Interviewer: A loop histidine, able both to pack and to hydrogen-bond, sits in the site this nanobody is modelled to cover on HNS binding protein.

The target sequence is: MGNYLNVLSHIHKYPQSFQSNHFRGNSGLYAEAASRGHITALENGRNTGRWHITASGLTFLSIHGGITFA

The starting nanobody is: EVQLVESGGGLVQPGGSLRLSCAASGFTFSSAAMGWFRQAPGQEREFVAVINPNGNPTDYEDSAKGRFTISRDNAKNTVYLQMNSLKPEDTGVYFCAAYLPSSSGVVTYTYWGQGTQVTVSS

Predicted complex (target, then binder):
């Protein structure tokens, strides 16, 4: 769980292209995150090739201490 | 259709202030978390601030804490970023983001505006 949260937090702070080393080095965790709906590459209704956090992923981070909604 | 239109960017001296606005339409604004990101030339887009649907709580990137304030006015469908004590490293294009859950299926959409340029130069 800790490494998963670290990967999500990083994607939230720094949206990651499909070519990024962070994506390539963590591809299994990205696959899990995408499968759980925590990240997506859809922006404005289109696939942009850039991974970023979803509303569901933000909620998950806030519950598990990745970000703070006070 | 969803639209996010940023405004309020400009050229400012170090130590100055700017207030960015993002006017939103095409979705239920009060049910969406809203955020600001920035992108400097040659850099990746990075998180600045996020605000939940009810206007609290908020979160900030470390360098923005104490200098920037994110707020929202749900009656005006607008999110703001008040930027004080601006530094040259704050220079970049600032993007508004909306975090919308899908009303059907599992696909969650994030929408971005076109950005507003902020330049802090001595």
């Amino acid at each position: 769980m800790g490494n998963y949260l670290n990967v999500l937090s990083h994607i939230h702070k720094y949206p990651q292209s499909f070519q990024s080393n962070h994506f390539r080095g963590n591809s299994g965790l990205y696959a899990e995150a995408a499968s759980r709906g925590h990240i997506t590459a859809l922006e404005n209704g289109r696939n942009t090739g850039r991974w970023h956090i979803t509303a569901s992923g933000l909620t998950f981070l806030s519950i598990h201490g990745g970000i703070t909604f006070a | 259709e969803v639209q996010l239109v940023e405004s309020g960017g400009g050229l400012v001296q170090p130590g100055g202030s700017l207030r960015l606005s993002c006017a939103a339409s095409g979705f239920t604004f009060s049910s969406a978390a809203m955020g600001w990101f920035r992108q400097a030339p040659g850099q990746e887009r990075e998180f600045v601030a996020v605000i939940n649907p009810n206007g609290n709580p908020t979160d900030y990137e470390d360098s923005a804490k104490g200098r920037f304030t994110i707020s929202r006015d749900n009656a005006k469908n607008t999110v703001y970023l008040q930027m004080n004590s601006l530094k040259p490293e704050d220079t970049g294009v600032y993007f508004c983001a909306a975090y919308l859950p899908s009303s059907s299926g599992v696909v969650t959409y994030t929408y971005w505006g076109q950005g507003t340029q902020v330049t802090v130069s001595s």

How do they meet?

Designer: Every structure and binding effect here is computed, and none is a laboratory measurement. The binder's CDR3 loop lies against that histidine, target H52, and reaches target L42 to G45 and I53 to L58. CDR2 meets the target's tail, while the framework covers target H12 to P15. Numbering runs sequentially along each chain, without an antibody scheme.

Interviewer: Binder P57 rests against target A70. Is predicted binding diminished in the P57F candidate?

Designer: Yes, it is diminished. No reliable bound arrangement emerges, so the cause is uncertain. CDR2 may need proline's rigidity or lack room for phenylalanine.

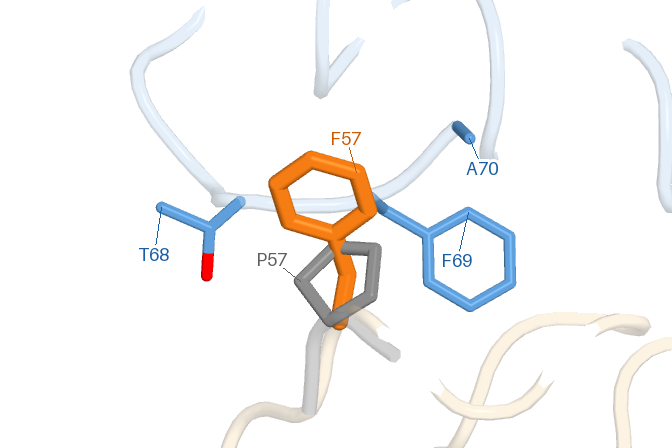
P57F near target T68, F69 and A70, with the old side chain gray, the new one orange and target residues blue. In every panel, a dashed line is a polar contact in that particular model; only those that persist from model to model count as bonds in the text.

Interviewer: Binder N52 lies against target F69, and binder P101 grazes target A55. Could you tell me whether N52K with P101L improves affinity?

Designer: No, predicted affinity drops sharply. The binder cannot be placed with confidence, and either mutation could be responsible.

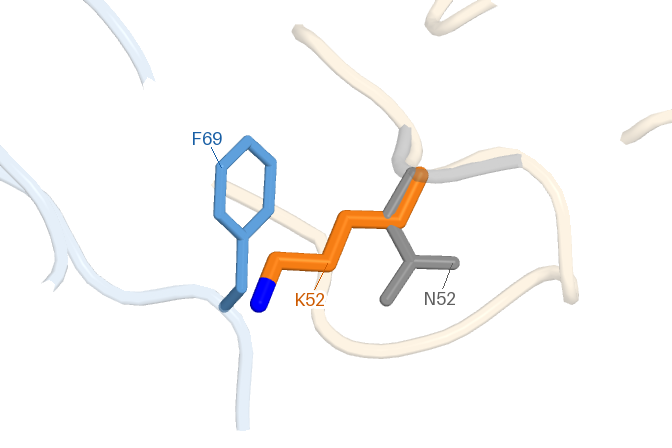
N52K beside target F69, with the variant laid onto the earlier design's pose.

Interviewer: Binder T108 skims target T40, T54 and A55, while binder Y111 contacts target N44. Do T108S and Y111F make it bind better?

Designer: No, predicted binding stays about the same, so the starting design stays. Serine settles against target T54, and phenylalanine still meets target N44, suggesting that the tyrosine hydroxyl contributes little.

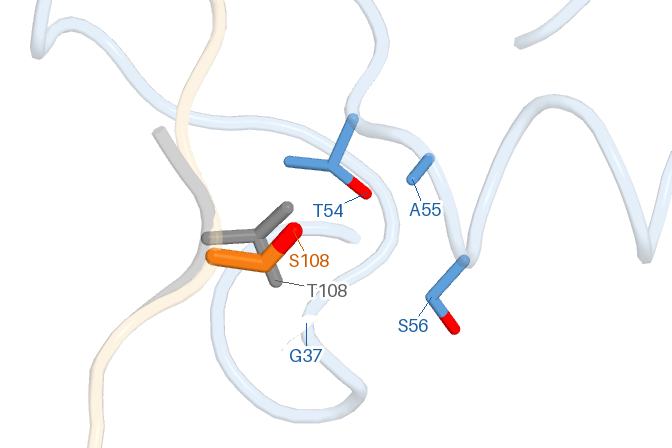
T108S near target G37, T54, A55 and S56.

Interviewer: Binder L100 brushes target A55. Binder T110 leans on target H52 and hydrogen-bonds to it and to the backbones of target N44 and I53. How should L100V with T110G rank against the start?

Designer: Above it in predicted binding, and both mutations carry forward. Valine remains peripheral. The glycine backbone bonds to target L42, N44 and H52, and binder T108 gains a backbone bond to target T40. Removing the branched threonine may let the main chain settle better, though neither mutation is tested alone.

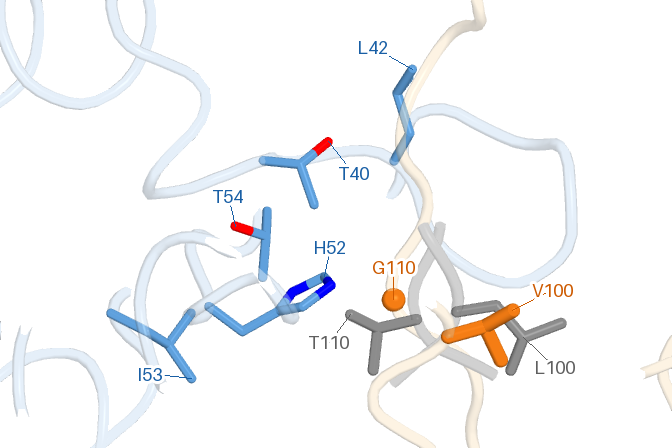
T110G and L100V with target T40, L42, H52, I53 and T54.

Interviewer: Binder Y109 sits against target L42 and G45, next to that glycine and its backbone bonds. Is binding diminished with Y109F and G110M?

Designer: Yes, greatly, in the prediction. With no dependable structure, I cannot separate the lost hydroxyl from the added methionine.

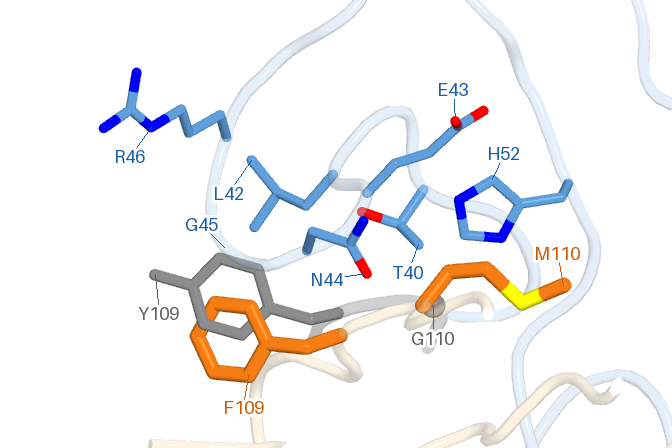
G110M and Y109F near target L42, N44, G45 and H52.

Interviewer: Does G110P alone, replacing the glycine bonded to target L42, N44 and H52, improve affinity?

Designer: No, computed affinity drops. Proline touches target H52, but those backbone bonds disappear, as does the one from binder T108 to target T40. Proline has no amide hydrogen to donate and restricts the backbone, which probably explains the loss.

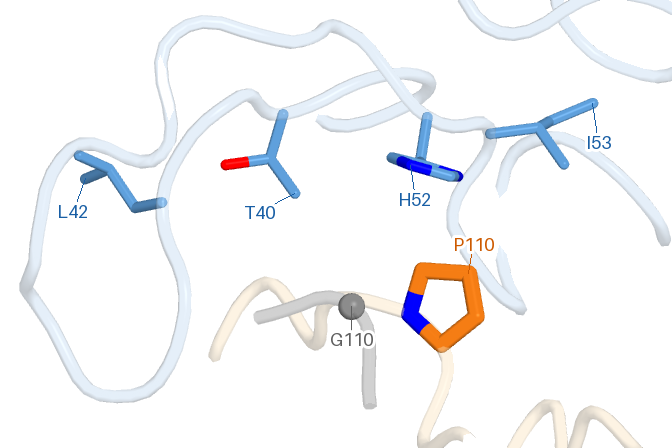
G110P with target T40, L42, H52 and I53.

Interviewer: Take that same bonded glycine and binder P101, at the edge of target A55. Do P101G and G110Q make it bind better?

Designer: No, it is predicted to bind far worse, with no trustworthy placement. Trading proline for glycine could loosen CDR3, but glutamine may also contribute.

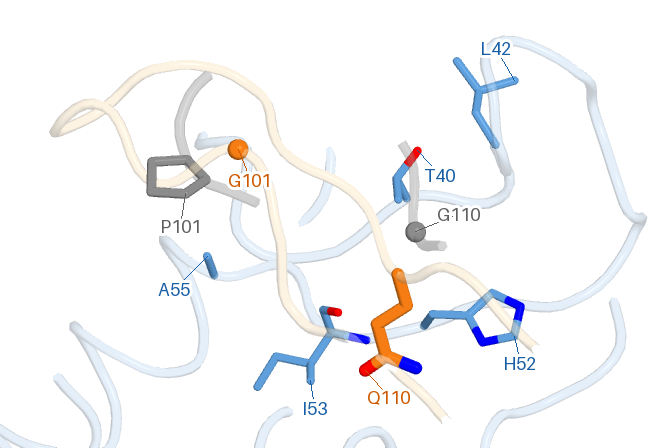
G110Q and P101G near target L42, H52 and A55.

Interviewer: How does P101V alone, changing that light touch on target A55, rank against the best design so far?

Designer: Far below it in predicted binding, and the bound arrangement is uncertain. So slight a contact hardly explains this. I infer that proline helps shape the loop, which fits the leucine and glycine candidates too.

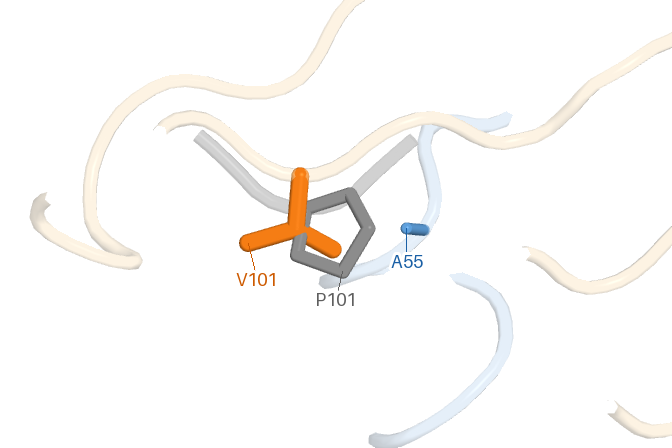
P101V beside target A55.

Interviewer: Binder T108 contacts target T54 and bonds through its backbone to target T40, while binder G110 still bonds to target L42, N44 and H52. Is binding diminished with T108D and G110F?

Designer: No, predicted binding is enhanced, and both are kept. Aspartate retains the target T54 contact and hydrogen-bonds to the side chain and backbone of target S56. Phenylalanine lies against target H52 and preserves the backbone bond to target N44. A carboxylate suits those hydrogen-bond donors, and an aromatic ring suits histidine, so either could help.

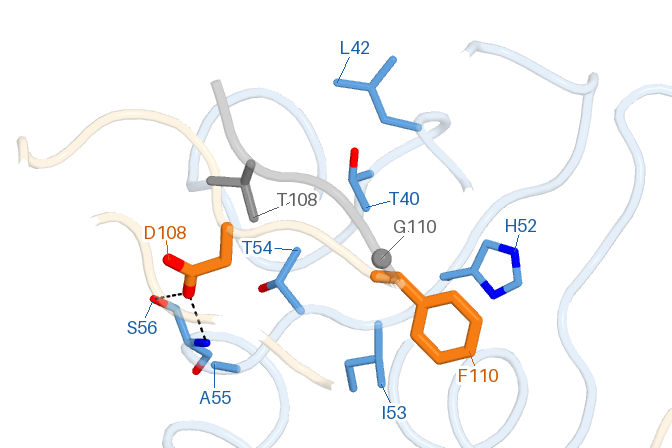
G110F and T108D with target L42, H52, T54 and S56.

Interviewer: Binder Y99 nestles against target I53, A55 and L58, and binder F110 now holds target N44 and H52. Would Y99W with F110S improve affinity?

Designer: No, expected affinity falls steeply, and no convincing complex emerges. Tryptophan may crowd its site, while serine gives up the ring against the histidine.

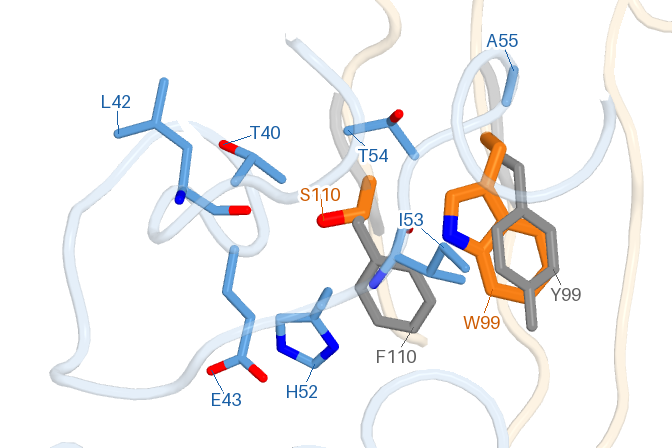
Y99W and F110S near target H52, I53 and A55, with the variant laid onto the earlier design's pose.

Interviewer: Binder P101 now rests on target A55, with binder F110 still on target N44 and H52. Do P101V and F110R make it bind better?

Designer: No, modelled binding is much worse, and the new contacts are unclear. P101V is already damaging alone, so this says little about arginine.

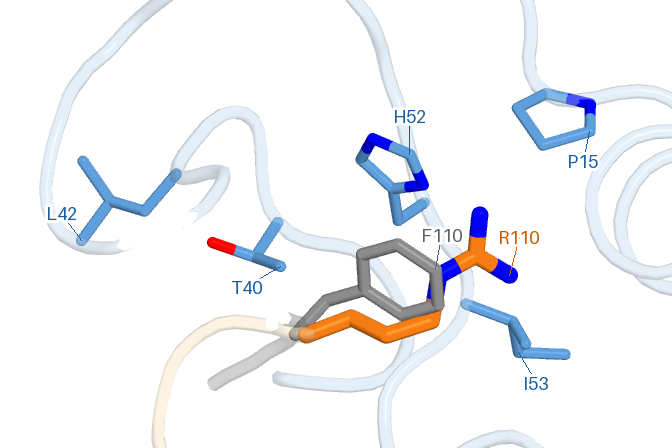
F110R near target P15, L42 and H52, with the variant laid onto the earlier design's pose.

Interviewer: Binder P57 now meets target F69, and binder Y99 covers target I53, A55 and L58. Where does P57V with Y99L rank?

Designer: Far below the best design so far in predicted binding. Losing proline's constraint or tyrosine's broad face could matter, but there is no reliable structure to distinguish them.

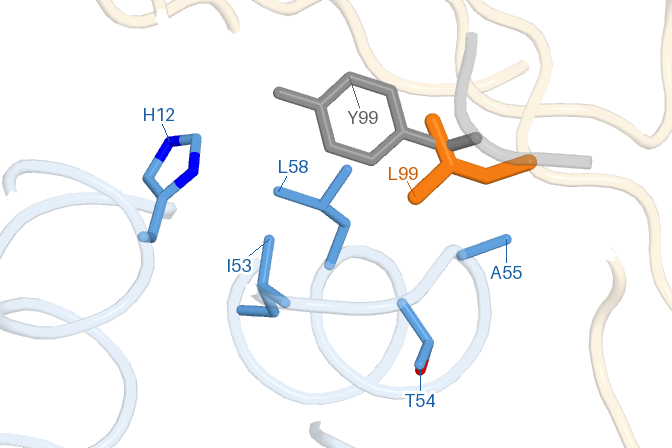
Y99L with target H12, I53, T54, A55 and L58.

Interviewer: Binder V50 only just reaches target H12 and L58, while binder F110 engages target N44 and H52. Is binding diminished with V50L and F110Y?

Designer: Yes, predicted binding is diminished. Leucine contacts target L58 and F69, and tyrosine keeps phenylalanine's interactions, so the contacts do not explain the decline.

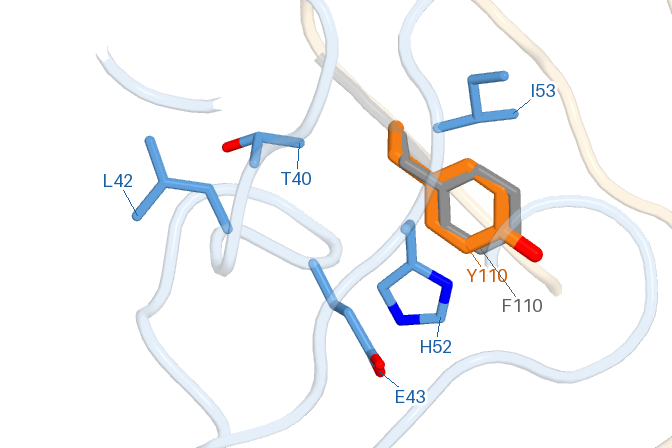
F110Y near target T40, L42, E43 and H52.

Interviewer: In CDR1, binder A33 scarcely meets target L58. Can you say whether A33W improves affinity?

Designer: Yes, predicted affinity improves, making this the best design so far. Tryptophan spreads across target A55, L58 and I67 and hydrogen-bonds to target T59. Its large ring probably covers hydrophobic surface that alanine cannot reach, with the ring nitrogen supplying a polar anchor. An unfavorable approach between positively charged binder R45 and target R50 also disappears.

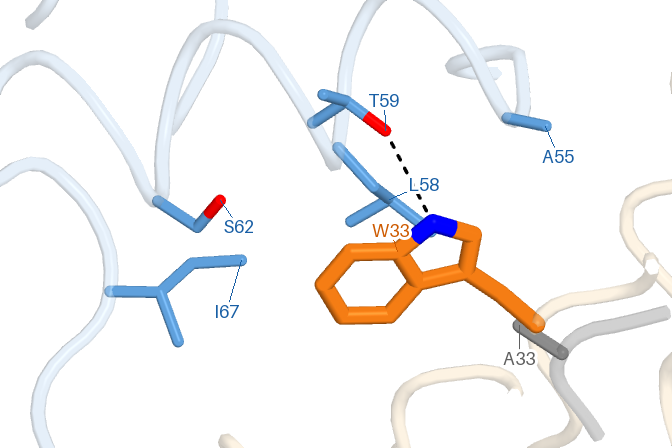
A33W with target A55, L58, T59, S62 and I67.

Interviewer: Does F110R alone, replacing the residue that lies on target H52 and bonds to target N44, make it bind better?

Designer: No, it is predicted to bind far worse. Arginine still touches target H52 and forms a salt bridge with target E43, but binder positions 110 and 112 both lose their backbone bonds to target N44. Binder F37 also leaves target P15. The charge pair apparently cannot repay that disruption.

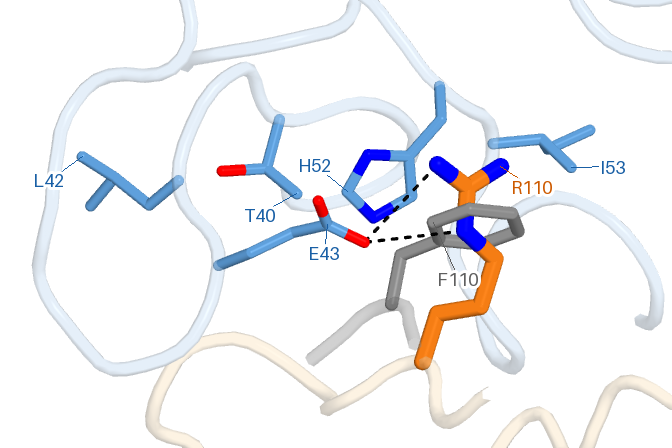
F110R near target T40, L42, E43 and H52.

Interviewer: Binder Y99 now spans target I53, T54, A55 and L58, and binder F110 retains target N44 and H52. How should Y99R with F110S rank?

Designer: Below the best design so far in computed binding. Arginine bonds to the target I53 backbone and keeps the other three contacts. Serine keeps both partners and adds a hydrogen bond to target H52. These bonds may be worth less than aromatic packing, and binder R45 again approaches target R50.

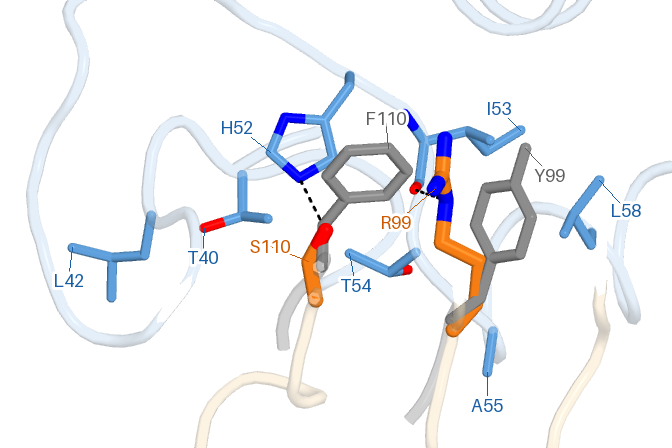
Y99R and F110S with target H52, I53, T54, A55 and L58.

Interviewer: Binder W33 covers target A55, L58 and I67 and bonds to target T59. Is binding diminished when W33Y accompanies F110R, at the contact with target N44 and H52?

Designer: Yes, predicted binding is greatly diminished. Tyrosine keeps the bond to target T59 but misses target I67. Arginine again pairs with target E43 while the bonds to target N44 vanish, and could account for much of the loss.

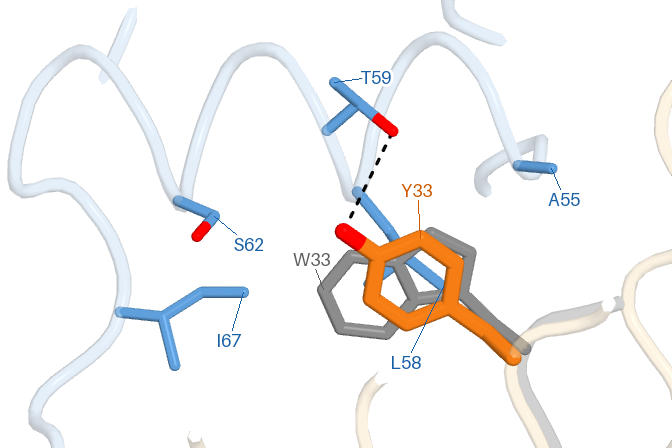
W33Y near target A55, L58, T59 and I67.

Interviewer: Would F110I, replacing that same ring on target H52, improve affinity?

Designer: No, modelled affinity drops a long way. Isoleucine still touches target H52 and makes backbone bonds to target L42 and N44. However, binder D108 loses its bond to target S56, and binder P57 leaves target F69. A branched side chain may seat the loop differently from a flat ring, though the contacts only partly explain so large a fall.

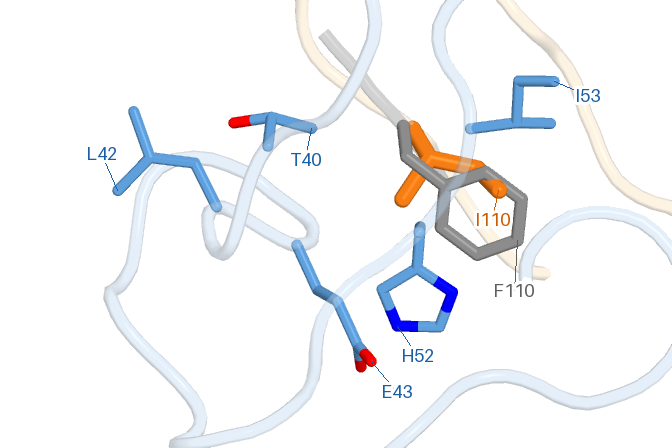
F110I with target T40, L42, E43 and H52.

Interviewer: Binder W33 reaches target A55, L58, T59 and I67, and binder V50 now rests on target H12. Do W33Y and V50L make it bind better?

Designer: No, predicted binding is worse. Leucine keeps target H12 and adds target L58, while tyrosine bonds to target T59 but again falls short of target I67. Reduced coverage is a plausible cause, although leucine may share responsibility.

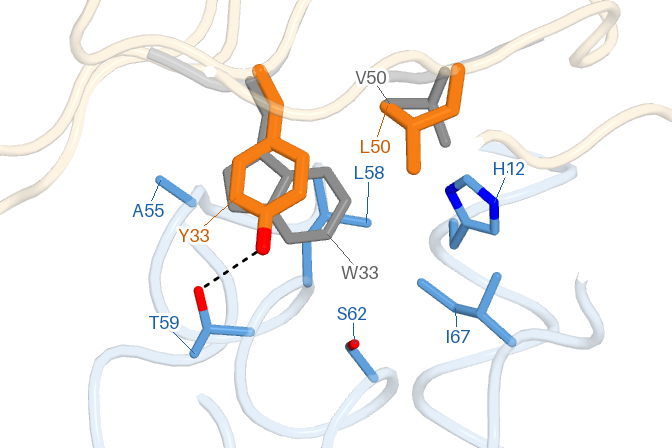
W33Y and V50L near target H12, L58, T59 and I67.

Interviewer: Which design ranks best overall?

Designer: The one carrying A33W, L100V, T108D and T110F, the last reached by way of glycine. It is predicted to bind far better than the start, with a confidently modelled interface.

Its sequence is: EVQLVESGGGLVQPGGSLRLSCAASGFTFSSAWMGWFRQAPGQEREFVAVINPNGNPTDYEDSAKGRFTISRDNAKNTVYLQMNSLKPEDTGVYFCAAYVPSSSGVVDYFYWGQGTQVTVSS

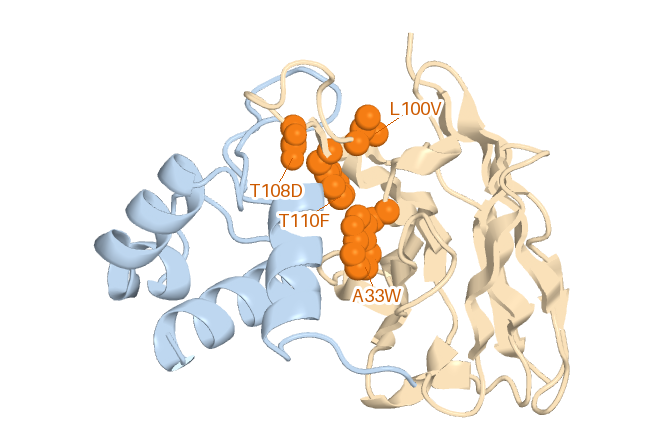
The whole final complex, with the target pale blue, the binder pale orange and side chains that differ from the start as orange spheres.

Interviewer: What does this target want from a binder?

Designer: The predictions favor broad aromatic cover over target A55 and L58. Binder Y99 supplies part of it, and tryptophan at binder position 33 extends it to target I67 while bonding to target T59.

At binder position 110, they favor phenylalanine against target H52, with the backbone bonded to target N44. Its companion, binder D108, offers a hydrogen-bond acceptor to target S56, though its separate contribution is unknown, as is that of binder V100. The prolines at binder positions 57 and 101 appear worth keeping, probably for loop shape. The binder's framework aromatics also carry the modelled interface, although none is varied: F37 meets target P15, F47 meets target H12 and K13, and W112 meets target E43, N44 and H52.

The predictions argue against arginine, isoleucine or proline at binder position 110, phenylalanine at 57 and valine at 101. Replacing binder Y99, enlarging binder V50 or shrinking binder W33 to tyrosine also looks unfavorable, on the evidence of paired mutations only. They favor preserving the backbone bonds to target N44 over gaining a salt bridge at their expense.